User: An isoleucine on one strand of my target, a multiubiquitin domain-containing protein from an unclassified Bradyrhizobium, sits among aromatic side chains from a 64-residue minibinder.

The target sequence is: MTNNDSRGSDHGDHGQQGPGGNEGSGGQGHDDQFTIVVNGRSKKWTKDKISYDELVALSGLPLPEGPNPGFTITYHNGPDHTDGTVVPGQSVKVRNGMIFNVTPTNQS

The starting binder is: SRMLELFARYYGEAQSYGPGAQPAFYRFLLRRSGLSFDDFLERASERDLRNIFEAFKEAVRRAQ

Predicted complex (target, then binder):
């Protein structure tokens, strides 16, 4: 008989024990939380999507100087293990382990 | 996971090797391990990851 005393325990299909999961310390706390990488730093993310602006904010990079400031955002290990880009005004689906690279684009 | 966090650190360090080094390290890791990224995080050791990063750095050095 499964003990459901905690309230958010959940969906039996999530594997409530987190032995060596995708989480940092046993995958056990929050099944609706993603860990992603932005410019080599791991970040927690809870929404199903992440936008261009949110990725820039997570990067911590200042807006570059010049008439056309912006960023190039690419990713690895996205949905279906795909690589891709995120352009201004776009959001992309998040999955655990997704890797983003955010770089300024107004330089040559 | 601890492997993803460790990967993130090496991915970040790769930036010091020039433009494009971060995606190059990611591709190198996949090629060297023969695994998808998810499988690598699940099945590889921290030592495997360290050794792959050392090999990547050596490959970059030789290409210069």

How do the two meet?

Expert: That isoleucine, target I99, meets binder F7 and Y11 from helix 1, Y26 from helix 2 and F37 from helix 3. Binder L4 and A8 lie against target V37, while binder D38 reaches target N77 and R95. Every structure and binding outcome here is computed, and nothing is measured. Each round makes substitutions in the reference, the best binder so far.

User: Is binding lost with F7I and Y11F?

Expert: Yes, predicted binding declines sharply. Binder F7 and Y11 both cover target I99, with Y11 also against H76, and the variant has no reliable placement. Losing a ring at 7 or a hydroxyl at 11 could be responsible.

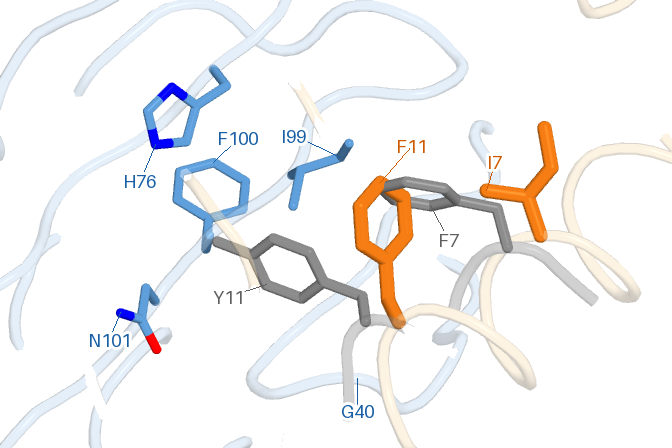
F7I and Y11F near target H76, I99 and N101, with old side chains gray, new ones orange and target residues blue. Here and below, any dashes link polar atoms that lie close in one sampled model; the text follows the consensus of the predictions, so the two can differ.

User: Do A21Q and Q22M compromise binding relative to the reference?

Expert: No, they are a predicted improvement, and both enter the reference. In helix 2, position 21 makes no consistent contact either way, and M22 only grazes target N39 and N101, as Q22 does. The contacts leave the gain unexplained.

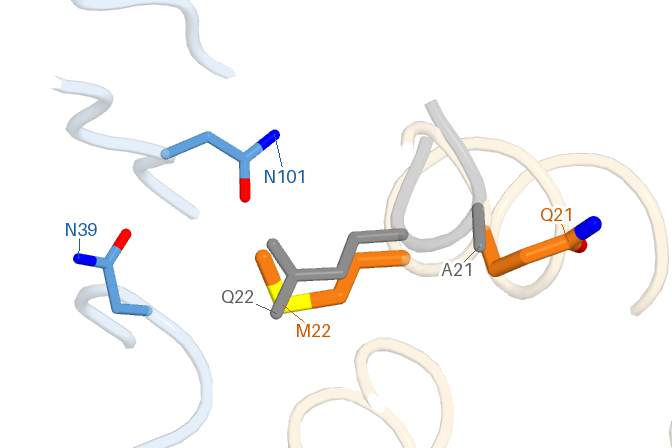
A21Q and Q22M with target N39 and N101.

User: Suppose R9K is introduced. What happens to binding?

Expert: Predicted binding stays put, and the reference keeps R9. Either side chain just brushes target G40 from helix 1, so exchanging one long, positive residue for another probably matters little.

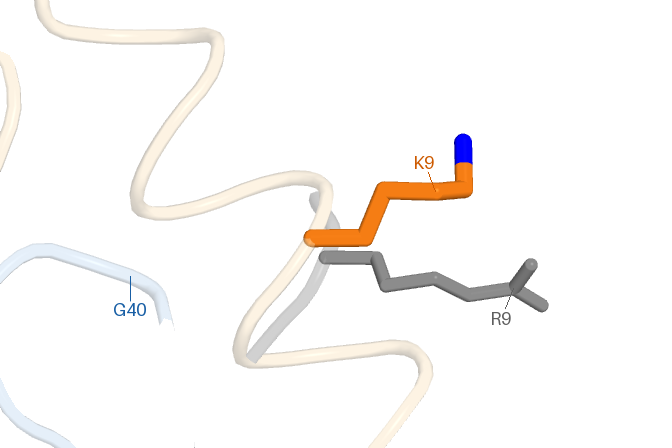
R9K beside target G40.

User: Do L4S and A8G give better affinity than the reference has?

Expert: No, far poorer predicted affinity. Binder L4 rests on target T35, V37 and G97, and A8 on V37, but the variant finds no dependable pose. Both substitutions remove nonpolar surface, and glycine may also loosen the helix.

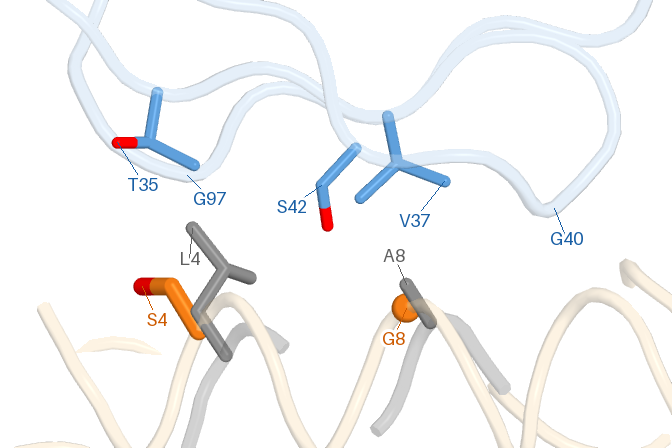
L4S and A8G near target T35, V37 and G97.

User: Estimate whether S1P with P23I improves, impairs or maintains binding.

Expert: It likely impairs binding severely. The binder's first residue loses its faint touch on target T35. In helix 2, P23 skims target H76 and N101, whereas I23 presses against H76. A nonpolar branch may suit those polar neighbours poorly, though S1P could also contribute.

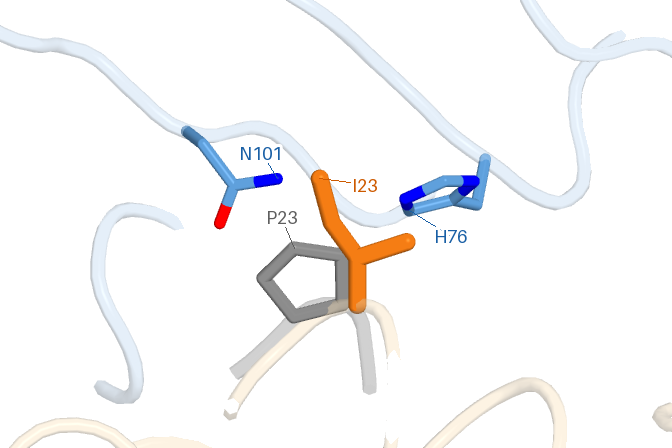
P23I near target H76 and N101.

User: Is binding lost with F7L?

Expert: Yes, predicted binding falls steeply. Binder F7 lies against target I99, and with leucine the complex cannot be modelled with confidence. Leucine is hydrophobic too, so the size or flat shape of the ring seems to matter.

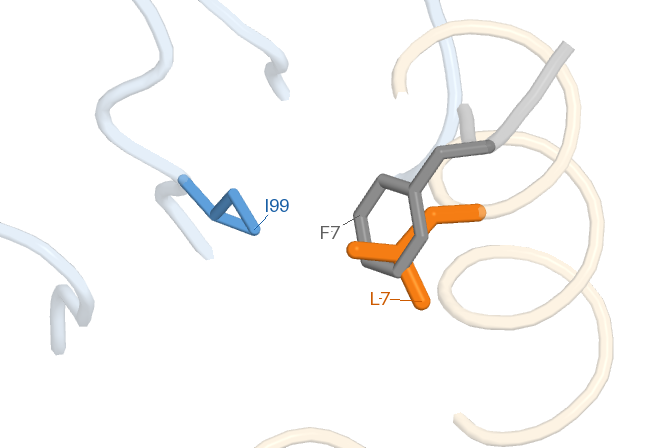
F7L beside target I99.

User: Do L4Q and A8Y compromise binding?

Expert: Yes, heavily, in the prediction. No reliable pose replaces the contacts of binder L4 and A8 around target V37. Glutamine brings a polar amide to a largely nonpolar contact, and tyrosine may be too big for alanine's space.

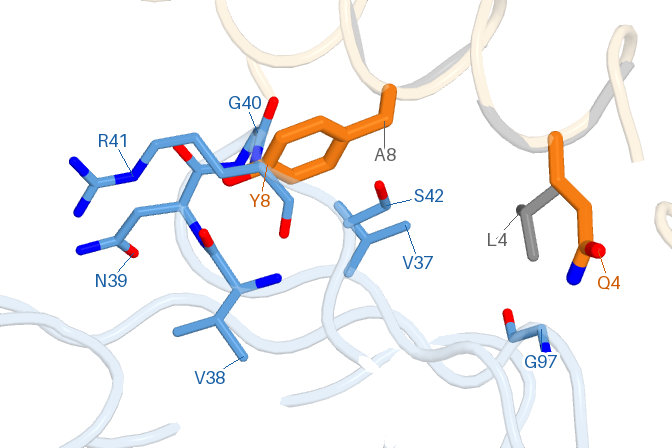
L4Q and A8Y, laid onto the earlier design's pose, near target V37, G40, R41 and G97.

User: What happens to binding with L4A alone?

Expert: Predicted binding decreases greatly. Leucine spans target T35, V37 and G97, while the alanine variant has no settled placement. A methyl group is probably too short to fill that space, and losing leucine could by itself account for the earlier drops involving position 4.

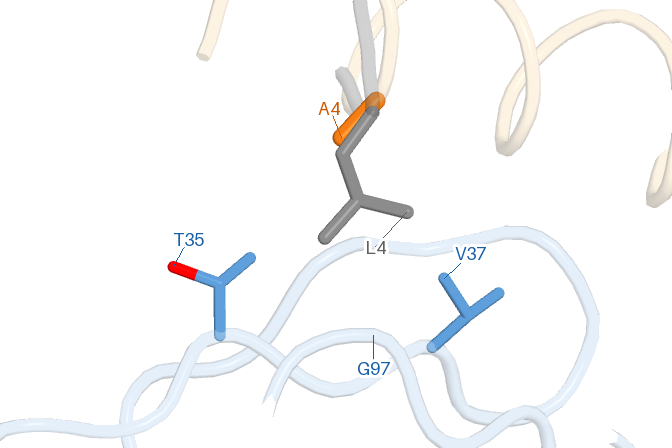
L4A near target T35, V37 and G97.

User: Do E5D and S16R give better affinity?

Expert: Yes, better predicted affinity, and both join the reference. Binder E5 only grazes target S42, whereas the shorter D5 forms a hydrogen bond with it. Position 16, also in helix 1, has no lasting contact either way. The new bond is a plausible cause, but R16 may help indirectly.

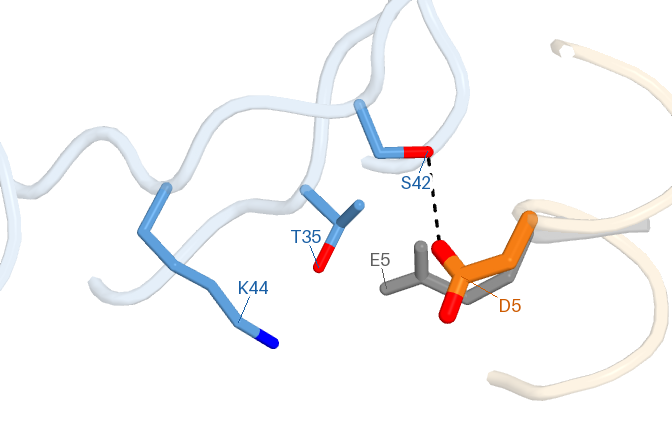
E5D near target T35, S42 and K44.

User: Estimate the effect of A8W with Y26Q.

Expert: They likely impair binding greatly. Binder A8 nestles against target V37, G40 and R41, and Y26 covers H76 and I99, but the variant's placement is uncertain. Tryptophan may crowd the site, while glutamine gives up an aromatic surface.

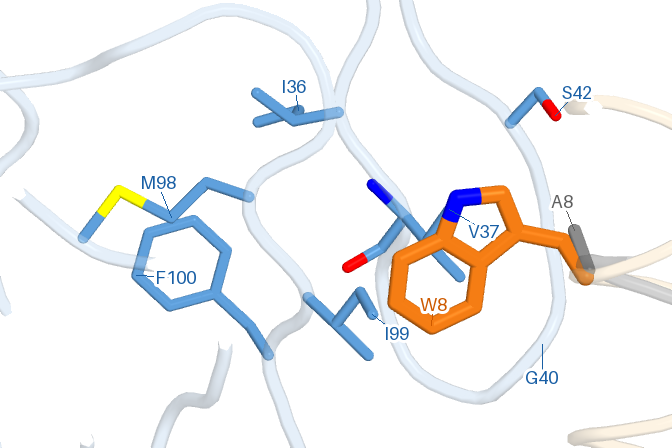
A8W, laid onto the earlier design's pose, near target V37, G40 and I99.

User: Is binding lost with Y26E?

Expert: Yes, predicted binding declines sharply. Binder E26 still meets target H76 but loses tyrosine's contact with I99, and binder Y11 comes away from H76. A charged carboxylate is probably a poor replacement for a ring beside isoleucine, and that ring may also support Y11.

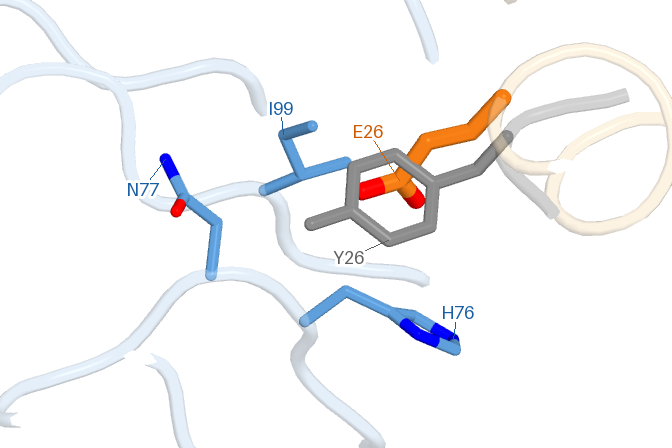
Y26E near target H76, N77 and I99.

User: Do L4F and G12S compromise binding?

Expert: Yes, the predicted loss is large. In the reference, binder L4 fits against target T35, V37 and G97, and G12 skims G40. The variant has no trustworthy pose. Both substitutions add bulk, so crowding at either position is possible.

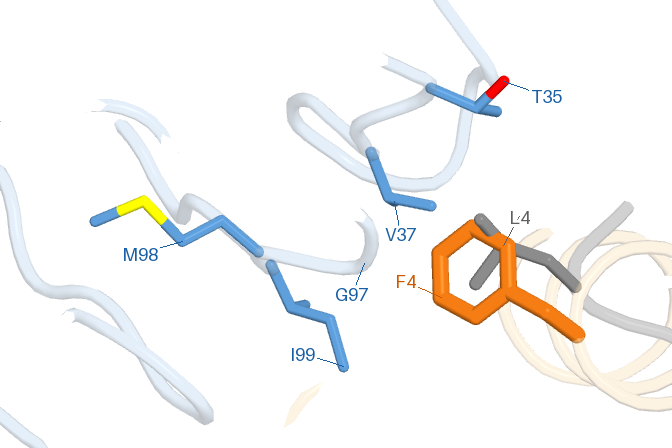
L4F near target T35, V37 and G97.

User: Suppose D5E and A8G go in together. What happens?

Expert: Predicted binding decreases. Binder E5 loses the hydrogen bond to target S42, and G8 merely brushes V37 and G40, where alanine sits snugly against them and R41. A new hydrogen bond from binder D38 to target H81 apparently does not compensate.

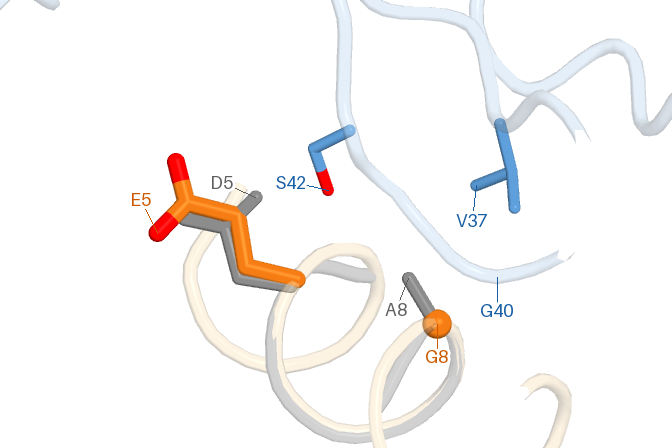
D5E and A8G near target V37, G40 and S42, with the old binder laid onto the new pose.

User: Do Y11H and D38Q give better affinity?

Expert: No, much poorer predicted affinity. Binder H11 keeps the hydrogen bond that Y11 makes to target N101 in this reference, but loses its packing against H76, I99 and N101. Neutral Q38 gives up the salt bridge to target R95 and only grazes H81. Either loss could outweigh the closer contact binder M22 gains with N39 and N101.

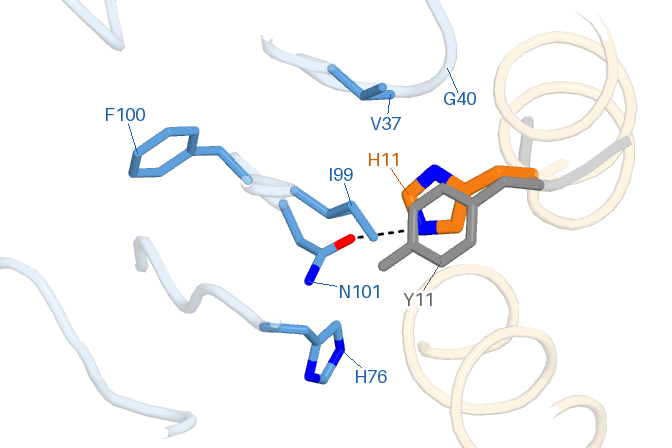
Y11H near target H76, I99 and N101.

User: Estimate the effect of L4G with F37Q.

Expert: They likely impair binding severely. Binder G4 loses leucine's contacts and just brushes target S42. Q37 stays against target N77 and gains hydrogen bonds to it and the G97 backbone, but leaves I99. Polar bonds seem not to repay the lost packing, although removing L4 might explain the whole drop.

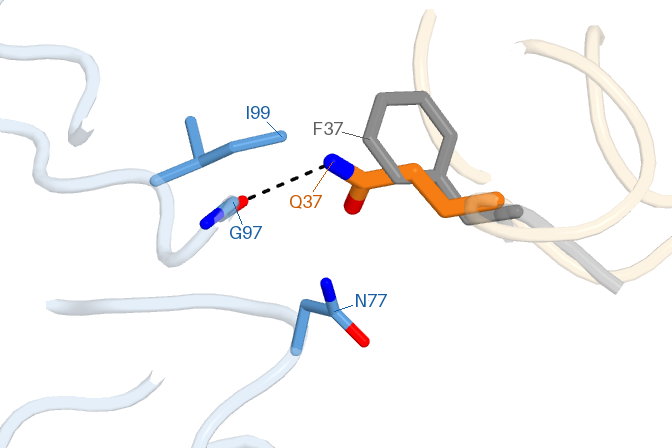
F37Q near target N77, G97 and I99, with the old binder laid onto the new pose.

User: Is binding lost with F7L and R9K together?

Expert: Yes, predicted binding falls a long way. No reliable pose remains to preserve binder F7's contact with target I99 or R9's light touch on G40. The earlier single substitutions point to F7L, since R9K alone is about neutral.

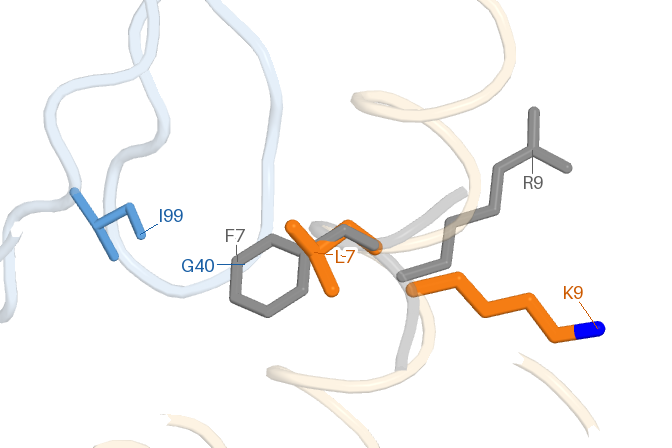
F7L and R9K, laid onto the earlier design's pose, near target G40 and I99.

User: Does P23N compromise binding?

Expert: No, it is a predicted improvement and enters the reference. Proline only skims target H76 and N101, while asparagine forms hydrogen bonds with both. Its amide can donate and accept, which probably suits these polar partners. Binder M22 also settles against target N39 and binder D38 bonds to N77, though Y11 loses its packing with H76.

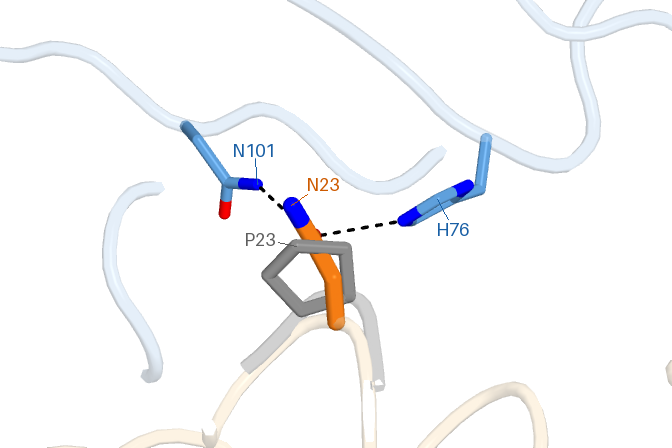
P23N near target H76 and N101.

User: What happens with S1N and N23D?

Expert: Predicted binding decreases. Binder D23 keeps the hydrogen bonds to target H76 and N101, and position 1 still grazes T35, so the contacts do not explain it. Partly burying a charge at 23 may be costly, but S1N cannot be excluded.

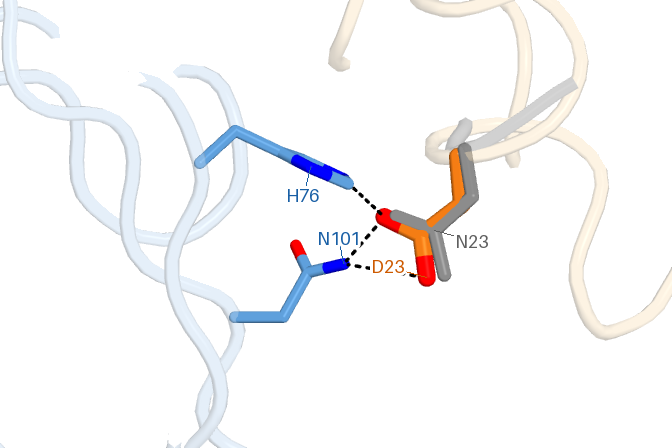
N23D near target H76 and N101.

User: Do D5N and F37M give better affinity?

Expert: No, poorer predicted affinity. Binder N5 retains the hydrogen bond to target S42, while M37 keeps N77 but loses I99. Binder A8 also parts from target R41, and D38 loses its bond to N77. The missing ring is a plausible cause, though the lost charge at 5 may contribute.

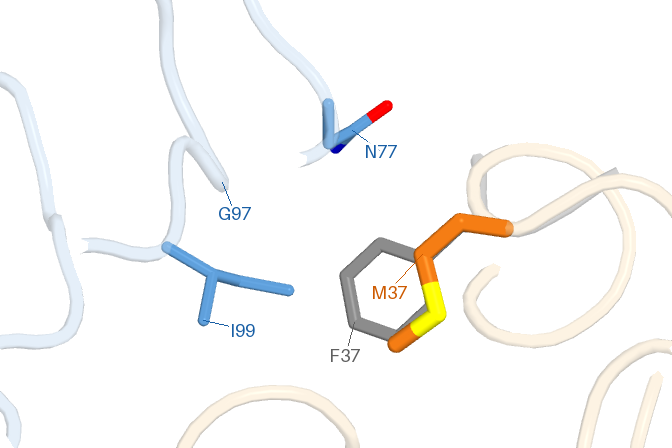
F37M near target N77, G97 and I99.

User: Which design is best overall?

Expert: The one carrying E5D, S16R, A21Q, Q22M and P23N. It is predicted to bind far better than the start, with a confidently modelled interface.

Its sequence is: SRMLDLFARYYGEAQRYGPGQMNAFYRFLLRRSGLSFDDFLERASERDLRNIFEAFKEAVRRAQ

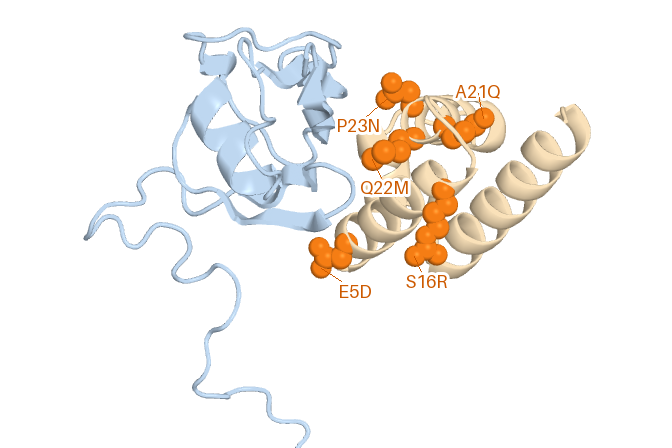
The final complex, with the target pale blue, the binder pale orange and side chains that differ from the start as orange spheres.

User: What does this target want from a binder?

Expert: The predictions favor aromatic rings around target I99, at binder positions 7, 11, 26 and 37, and a leucine at 4 against target T35, V37 and G97. Single substitutions support F7, Y26 and L4 directly. The case for Y11, F37 and a small alanine at 8 rests on paired changes.

Around that core, they favor short polar side chains on the binder: asparagine at 23 for target H76 and N101 and, less certainly, aspartate at 5 for S42 and at 38 for R95 and N77. Position 9 accepts arginine or lysine.

They argue against shortening L4, replacing F7 with an aliphatic residue or putting an acid at 26. More tentatively, they disfavor glycine or a large ring at 8, and trading nonpolar contact with target I99 for hydrogen bonds.